The target, a NUDIX hydrolase from Microbacteriaceae: MRPDETLVQVTKNAPWLPAGGRAEAFRGGIPPHPMSMVRLLLVRGDEAFCVPRPESGRLDLPTRITGEDDPTGLQTVATLAHDVIGALCDLTFVGAVRNVVATGTADYAWPTPEAHFGLWTTAADPAIEGEWLTIAGEASSLREKHWYPIVAGVGAG

The starting binder, a 120-residue nanobody: EVQVVESGGGLVQPGGSLRLSCAASGFSLGTRGYIMGWYRQAPGNQHERVAIIGSDGASQYPDSVKGRFTISRDNAKNTGYLQMNSLKSEDTAVYYCAAREIDGPRPAYWGQGTQVTVSS

Predicted structure:
């Protein structure tokens, strides 16, 4: 855990990770490396902008994997934001989920011992079609997302 | 229907090279929200992800192949590729390409696989 990060949730023995792996959700700090995936959080009131996945239709934040030449994800998130917003914008790093997996297994292709899934925000409006989903409340479908703890308690209610 | 078909496997000596192809149909490799990847399975082992590539060309590799394998795609041919250099006996496996949604554990569309054997 790094000194500028505020740990908001730890899932020990996370069922989606190799045995003994944990997921740490945190706010703050700077974009850590290695960054494996970046997410864009656009907020309107108490809602987040989401887009459907092409097969399942499952709604989630706009998302992109990072390339090996972009270890903090800064280039990738700028491209993602440009595609969603249609313009250059200032991005703010909110936090990340950190996977901590000591031993790589055949099924786990993300870096060891750590891999990061970062969340950025900006005050711009989307220029693409999507859905606005409620962040707060028991009925929110976003509560089950791995990134949700990063924004829990920020509720715009 | 989304389908992928692998080709280009074979027998190669240690230190050699091979290029695998993954022909996609029923979707475009450039479609946002899909990723394409290469996976391998040796007898008695689980699948290992050896490369993924996003719709914008971003790619990732595990340490076991980093610097030796390169994933790429040709959108005009709707075909993905895995360039494998400096092959080692431990790279011997059946190689599969797959397409899936970027952030889900959703079922991937898997091909039938192509055998790569690295032997002297």
């Amino acid at each position: 855990m790094r000194p500028d990060e505020t740990l908001v949730q730890v899932t020990k023995n996370a069922p989606w990770l190799p045995a003994g792996g944990r997921a740490e959700a945190f706010r703050g700090g700077i974009p850590p490396h290695p960054m494996s995936m970046v997410r864009l959080l656009l907020v309107r009131g108490d809602e987040a902008f989401c887009v459907p996945r092409p097969e399942s239709g499952r709604l989630d934040l706009p998302t992109r994997i990072t390339g090996e030449d972009d270890p903090t994800g800064l280039q990738t998130v700028a491209t993602l934001a440009h595609d969603v917003i249609g313009a250059l914008c200032d991005l703010t790093f909110v936090g990340a989920v950190r996977n901590v997996v000591a031993t790589g297994t055949a099924d786990y292709a993300w870096p060891t011992p750590e891999a990061h899934f970062g969340l950025w925000t900006t005050a711009a409006d989307p220029a693409i079609e999507g859905e606005w989903l409620t962040i707060a409340g028991e009925a929110s479908s976003l509560r089950e997302k791995h990134w949700y703890p990063i924004v829990a308690g920020v509720g715009a209610g | 229907e989304v389908q992928v078909v692998e080709s280009g496997g074979g027998l190669v000596q240690p230190g050699g090279s091979l290029r695998l192809s993954c022909a996609a149909s029923g979707f475009s490799l450039g479609t946002r929200g899909y990723i394409m990847g290469w996976y391998r399975q040796a007898p008695g082992n689980q699948h290992e992800r050896v490369a993924i590539i996003g719709s914008d060309g971003a790619s990732q590799y595990p340490d076991s192949v980093k610097g030796r394998f390169t994933i790429s795609r040709d959108n005009a041919k709707n075909t993905g590729y895995l360039q494998m250099n400096s092959l080692k006996s431990e790279d011997t496996a059946v190689y599969y390409c797959a397409a899936r949604e970027i952030d889900g554990p959703r079922p991937a569309y898997w091909g039938q696989g192509t055998q790569v054997t690295v032997s002297s």

The site combines strands and loops. The target's strands supply hydrophobic Met37 and Ile65, along with Thr63 and the basic Arg39, Arg53 and Arg64. Its loops supply Pro54, Glu55, Ser56, Glu68 and a stretch running from Ala106 to Trp110. Below, target residues are always identified as such, and all others belong to the binder. Numbering is sequential along each chain and follows no antibody scheme.

All structures and binding outcomes here are computed predictions, with no assay behind them. Each step mutates the best design so far, called the incumbent, and is judged against it.

Tyr61→Arg, in CDR2, is predicted to be highly favorable for binding. The tyrosine lies against target Glu68 and hydrogen-bonds to it through the backbone. Arginine keeps both interactions and adds a salt bridge, while framework Lys66 gives up its own bridge to that glutamate. A positive charge probably serves better here, where the backbone already holds the acid close. This variant becomes the incumbent.

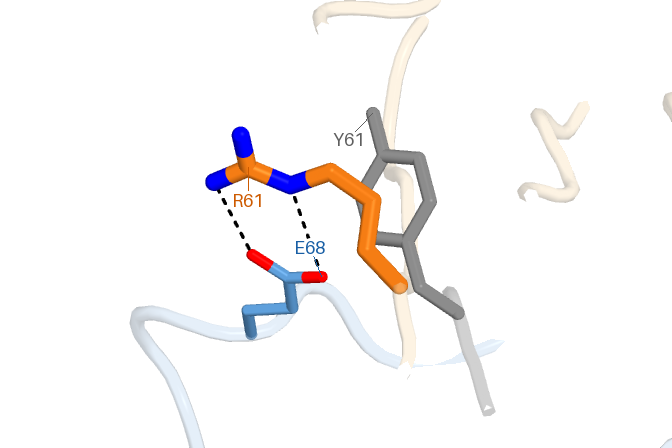
Tyr61→Arg beside target Glu68, with the old side chain in gray, the new one in orange and the target in blue. Throughout, dashed lines are the polar contacts of just the one model drawn; some don't hold up in repeat predictions, and the text doesn't count them.

Gly33→Ile and Tyr34→Ile in CDR1, together with Glu101→Gln in CDR3, are expected to weaken the complex greatly. In the incumbent, Tyr34 touches target Pro54 and hydrogen-bonds to target Glu55. Glu101 bonds to the backbone of that same loop and forms a salt bridge with target Arg58. The mutant cannot be placed reliably on the target, so there are no new contacts to read, and the loss cannot be assigned to any one mutation. None is kept.

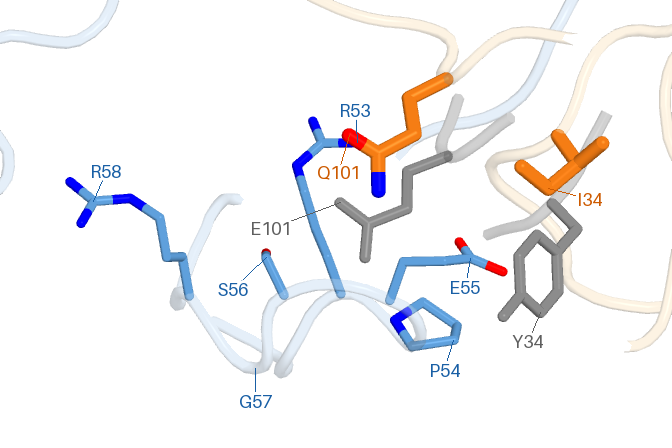
Glu101→Gln and Tyr34→Ile with the target segment from Arg53 to Arg58.

For Ala58→Asp, in CDR2, the model expects binding to fall sharply. Alanine only grazes target Ile65, Thr66 and Gly67. Aspartate presses against that glycine, and Ile102 loses contact with target Arg53. A plausible reading is that a carboxylate pays to shed its water here and finds no positive partner in return. Ala58 stays.

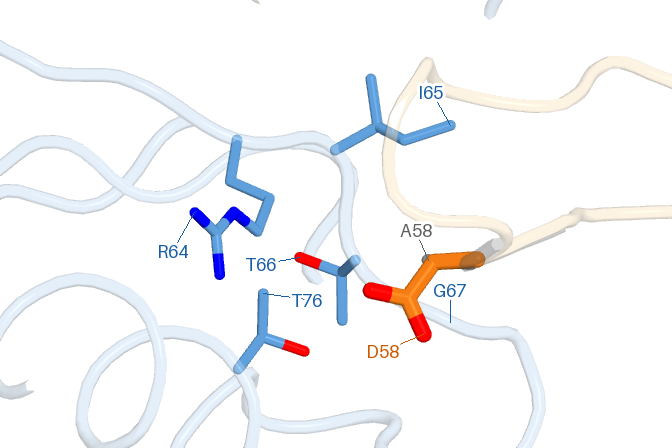
Ala58→Asp near target Arg64, Ile65, Thr66 and Gly67.

Pro107→Thr, in CDR3, may make the binder less potent than the incumbent, according to the prediction. Neither residue has a steady contact with the target in this comparison, so the contacts do not explain the result. Proline restricts the backbone and may help hold the loop in shape. It is retained.

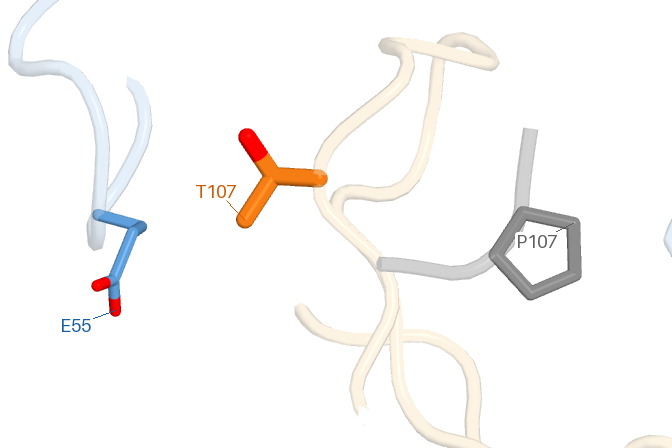
Pro107→Thr near target Glu55, with the old binder laid onto the new pose.

Per the model, Arg32→Pro in CDR1, combined with Arg100→Trp and Gly104→Lys in CDR3, probably enhances recognition of the target. Proline removes a positive charge that sits close to target Arg64. Tryptophan rests against target Ala109, which the arginine hardly reaches, and lysine just brushes target Trp110. Nearby, Ile35 and framework Tyr39 and Gln46 gain contacts with the same target loop. Less repulsion and better packing could both contribute, but this step cannot separate them. All three mutations enter the incumbent.

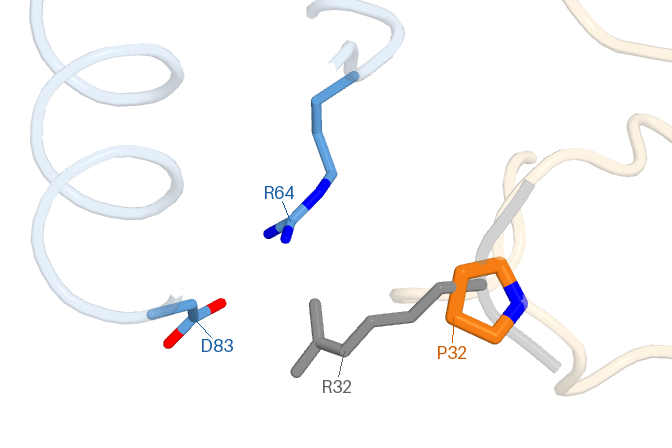
Arg32→Pro with target Arg64 and Asp83.

Asp103→Leu, in CDR3, is computed to be highly unfavorable for binding. Aspartate forms salt bridges with target Arg39 and Arg53, although it also lies near target Asp60. Leucine fits against target Met37, Arg53, Asp60 and Thr63, but cannot pair with either arginine. The extra packing appears to be poor compensation for the lost charge, and Asp103 stays.

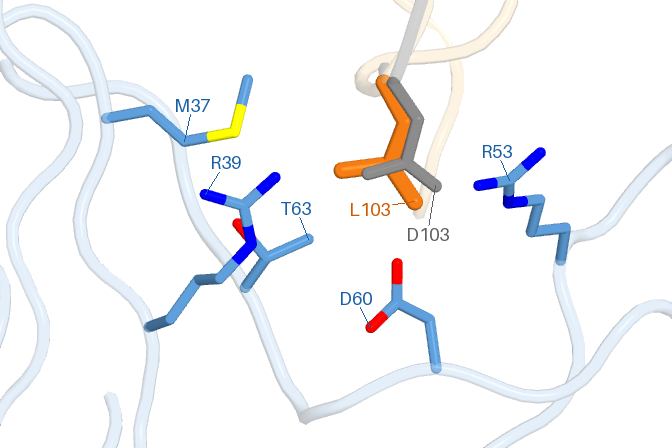
Asp103→Leu among target Met37, Arg39, Arg53, Asp60 and Thr63.

Note that Ser59→Thr, in CDR2, is expected to leave the complex essentially unchanged. Both residues make the same backbone-to-backbone hydrogen bond with target Glu68. That bond does not involve the side chain, which likely explains why an added methyl group matters so little. The incumbent keeps serine.

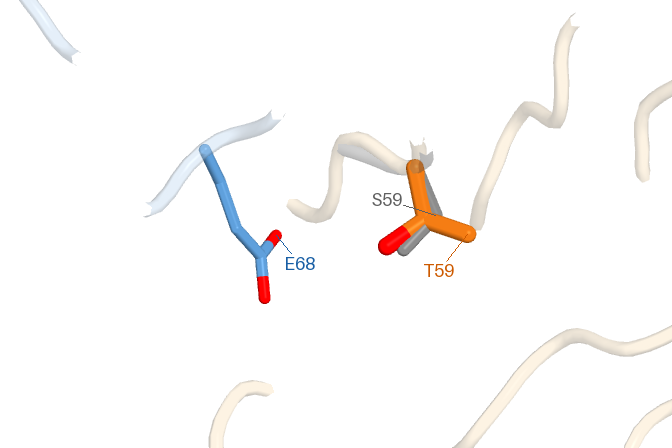
Ser59→Thr beside target Glu68.

For Ile52→Thr and Ser59→Asp in CDR2, with Tyr109→Ile in CDR3, the model expects binding to fall steeply. Ile52 nestles against target Ile65 and Trp110, and the smaller, polar threonine gives up most of that contact. Asp59 keeps the backbone bond but brings a negative charge close to target Glu68. Ile109 loses the tyrosine's hydrogen bond and packing with target Glu55. Each change is a credible cost, though their shares are unknown, and all are discarded.

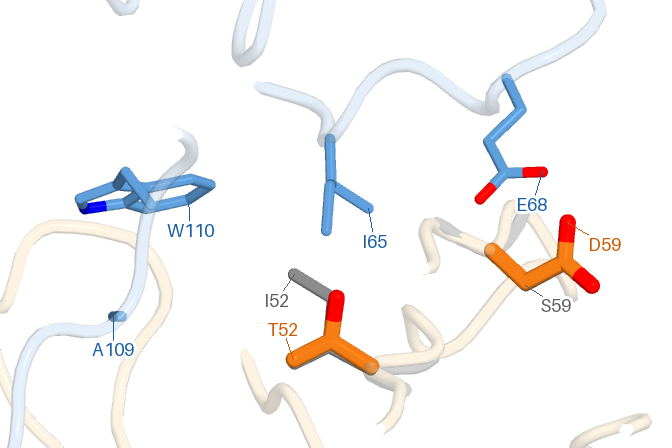
Ser59→Asp and Ile52→Thr with target Ile65, Glu68, Ala109 and Trp110.

Ile102→Gln, in CDR3, may lower the binder's predicted potency relative to the incumbent. Isoleucine sits among target Met37, Arg53, Thr63, Arg64 and Ile65. Glutamine gains a hydrogen bond to the threonine but packs less widely, and neighboring Asp103 loses its salt bridge to target Arg39. This patch seems to prefer a branched hydrophobic group, which may also help position the aspartate. Ile102 stays.

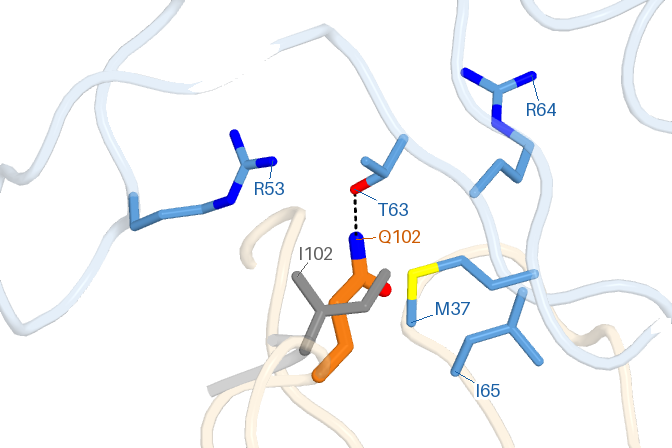
Ile102→Gln among target Met37, Arg53, Thr63, Arg64 and Ile65.

Per the model, Thr31→Leu in CDR1 probably leaves recognition intact. Either side chain leans on target Pro54, so the larger hydrophobic group apparently adds little to what threonine already provides. The incumbent is unchanged.

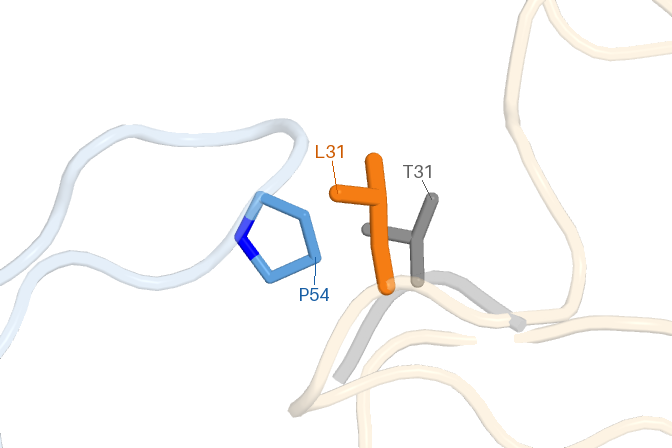
Thr31→Leu beside target Pro54.

The combination of Pro32→Ala and Gly33→Leu in CDR1 with Gly54→Ala in CDR2 is predicted to be strongly unfavorable. Ala32 loses a faint contact with target Pro54. Leu33 now reaches target Arg53 and Pro54, and Ala54 meets target Ile65. However, Glu101 loses its packing against that same arginine and proline, and Gln60 loses a hydrogen bond to the backbone of target Ser36. Side chains added at the glycines may displace better contacts, although no single mutation is isolated here. None is carried forward.

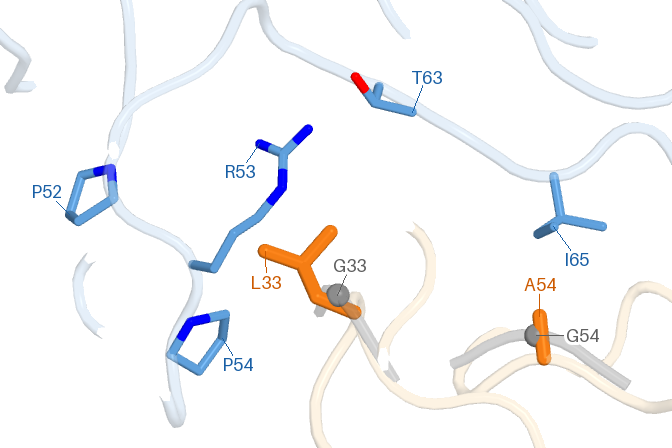
Gly33→Leu and Gly54→Ala with target Arg53, Pro54, Thr63 and Ile65.

Lys104→Gly, which restores the starting residue in CDR3, is expected to leave the complex about as strong as before. Lysine only skims target Trp110, and glycine makes no lasting contact. This suggests that the earlier gain from three mutations owes more to position 32, position 100 or both. Lys104 remains in the incumbent.

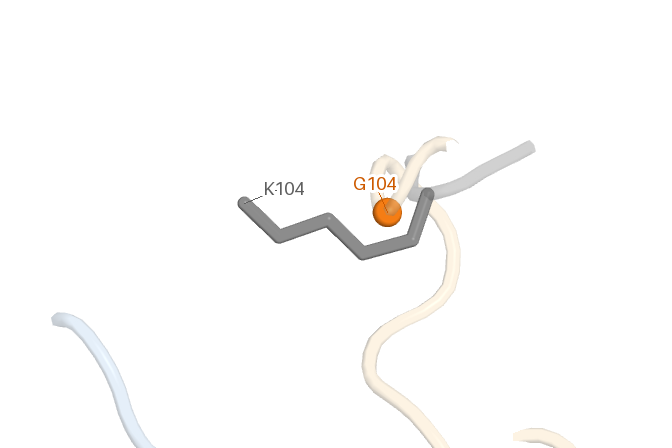
Lys104→Gly, with no target residue close enough to be drawn.

For Pro32→Asn, in CDR1, the model expects binding to hold. Both residues lie at the edge of contact with target Pro54, and asparagine also approaches target Arg64. The proline ring therefore seems dispensable. If this position contributes, it may be by carrying no positive charge near that arginine. Pro32 stays.

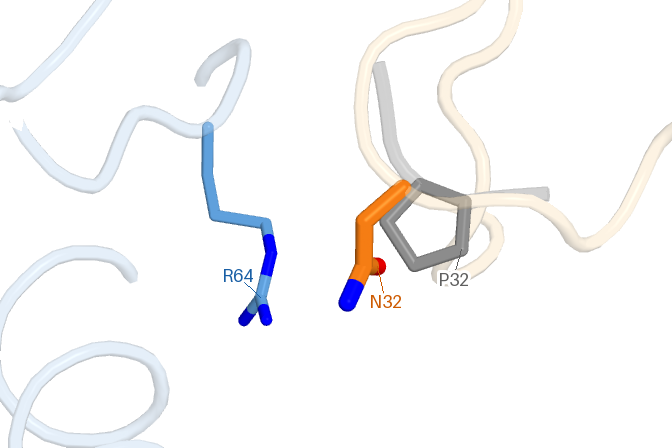
Pro32→Asn near target Arg64.

Tyr34→Asn, in CDR1, may leave the binder about as potent as the incumbent in the model. Tyrosine lies against target Pro54 and Glu55, while asparagine keeps the proline contact and hydrogen-bonds to the glutamate. Phe27 also comes into contact with that glutamate. An aromatic ring at position 34 appears unnecessary, but with no clear gain the incumbent keeps it.

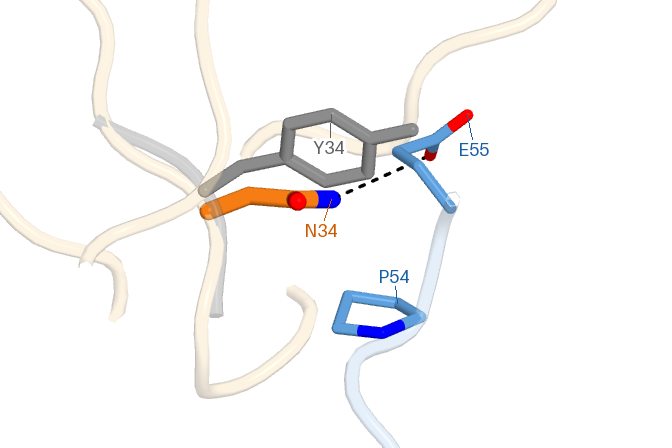
Tyr34→Asn with target Pro54 and Glu55.

Per the model, Gly54→Ile in CDR2 probably impairs recognition severely. Glycine scarcely reaches target Ile65. The new side chain makes firm contact with it, but Ile52 and Ala58 both lose theirs. Bulk here seems to wedge the rest of CDR2 away, which also fits the poor result of the combination containing Ala54. Gly54 stays.

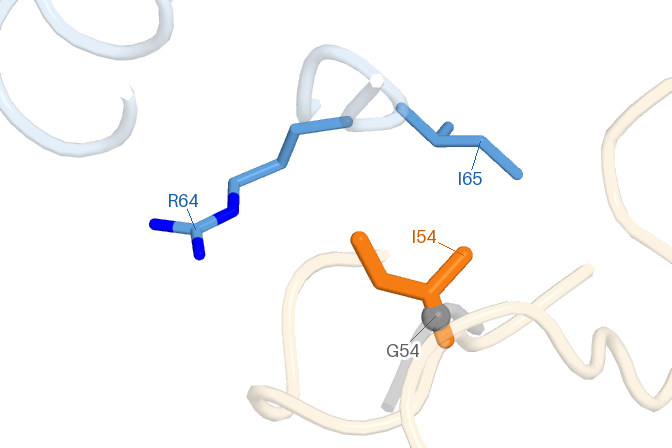
Gly54→Ile beside target Arg64 and Ile65.

Pro105→Asn, in CDR3, is predicted to be favorable for binding. Proline makes a backbone-to-backbone hydrogen bond with target Ala109. Asparagine preserves it, settles against target Leu17 and Trp110, and adds a hydrogen bond to the tryptophan. The likely benefit is that a small amide adds both packing and a polar bond without sacrificing the existing anchor. This variant becomes the incumbent.

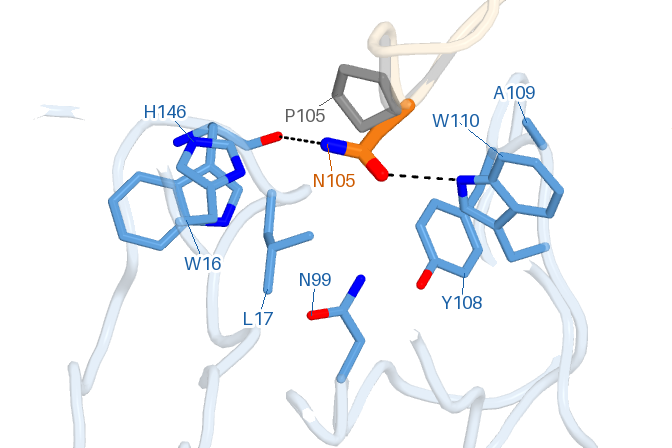
Pro105→Asn with target residues including Trp16, Leu17, Tyr108, Ala109 and Trp110.

The best design of the series carries Arg32→Pro, Tyr61→Arg, Arg100→Trp, Gly104→Lys and Pro105→Asn. It is predicted to bind far better than the start, and its interface is modelled with confidence.

Its sequence: EVQVVESGGGLVQPGGSLRLSCAASGFSLGTPGYIMGWYRQAPGNQHERVAIIGSDGASQRPDSVKGRFTISRDNAKNTGYLQMNSLKSEDTAVYYCAAWEIDKNRPAYWGQGTQVTVSS

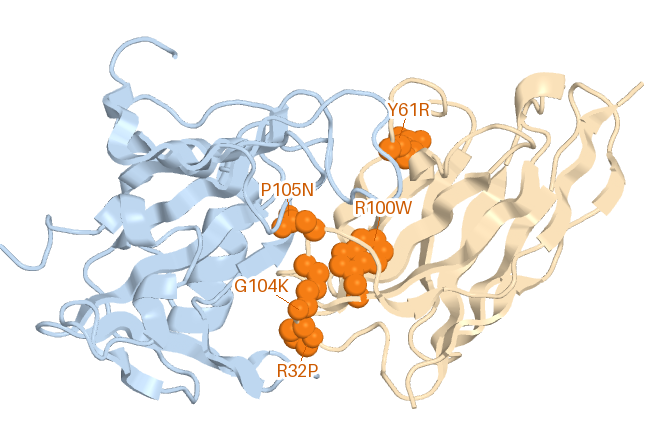
The final complex, with the target in pale blue, the binder in pale orange and the side chains that differ from the start as orange spheres.

Against this target, the predictions favor a CDR3 with hydrophobic Ile102 on the patch around target Met37 and Ile65, acidic Asp103 paired with target Arg39 and Arg53, and the small amide of Asn105 at target Trp110. In CDR2, they favor a positive side chain at position 61, facing target Glu68. The modelled interface also rests on Trp100 against target Ala109, Ile52 against target Ile65 and Trp110, and hydrogen bonds from Glu101 and Tyr109 to the target's Glu55 loop, although these positions are varied only in combination.

Positions 31, 32, 34, 59 and 104 tolerate the single mutations tried. The predictions argue against bulk at Gly54, an acid at Ala58, a polar replacement for Ile102, loss of the charge at Asp103 and exchanging Pro107 for threonine. More tentatively, they favor keeping like charges away from target Arg64 and Glu68.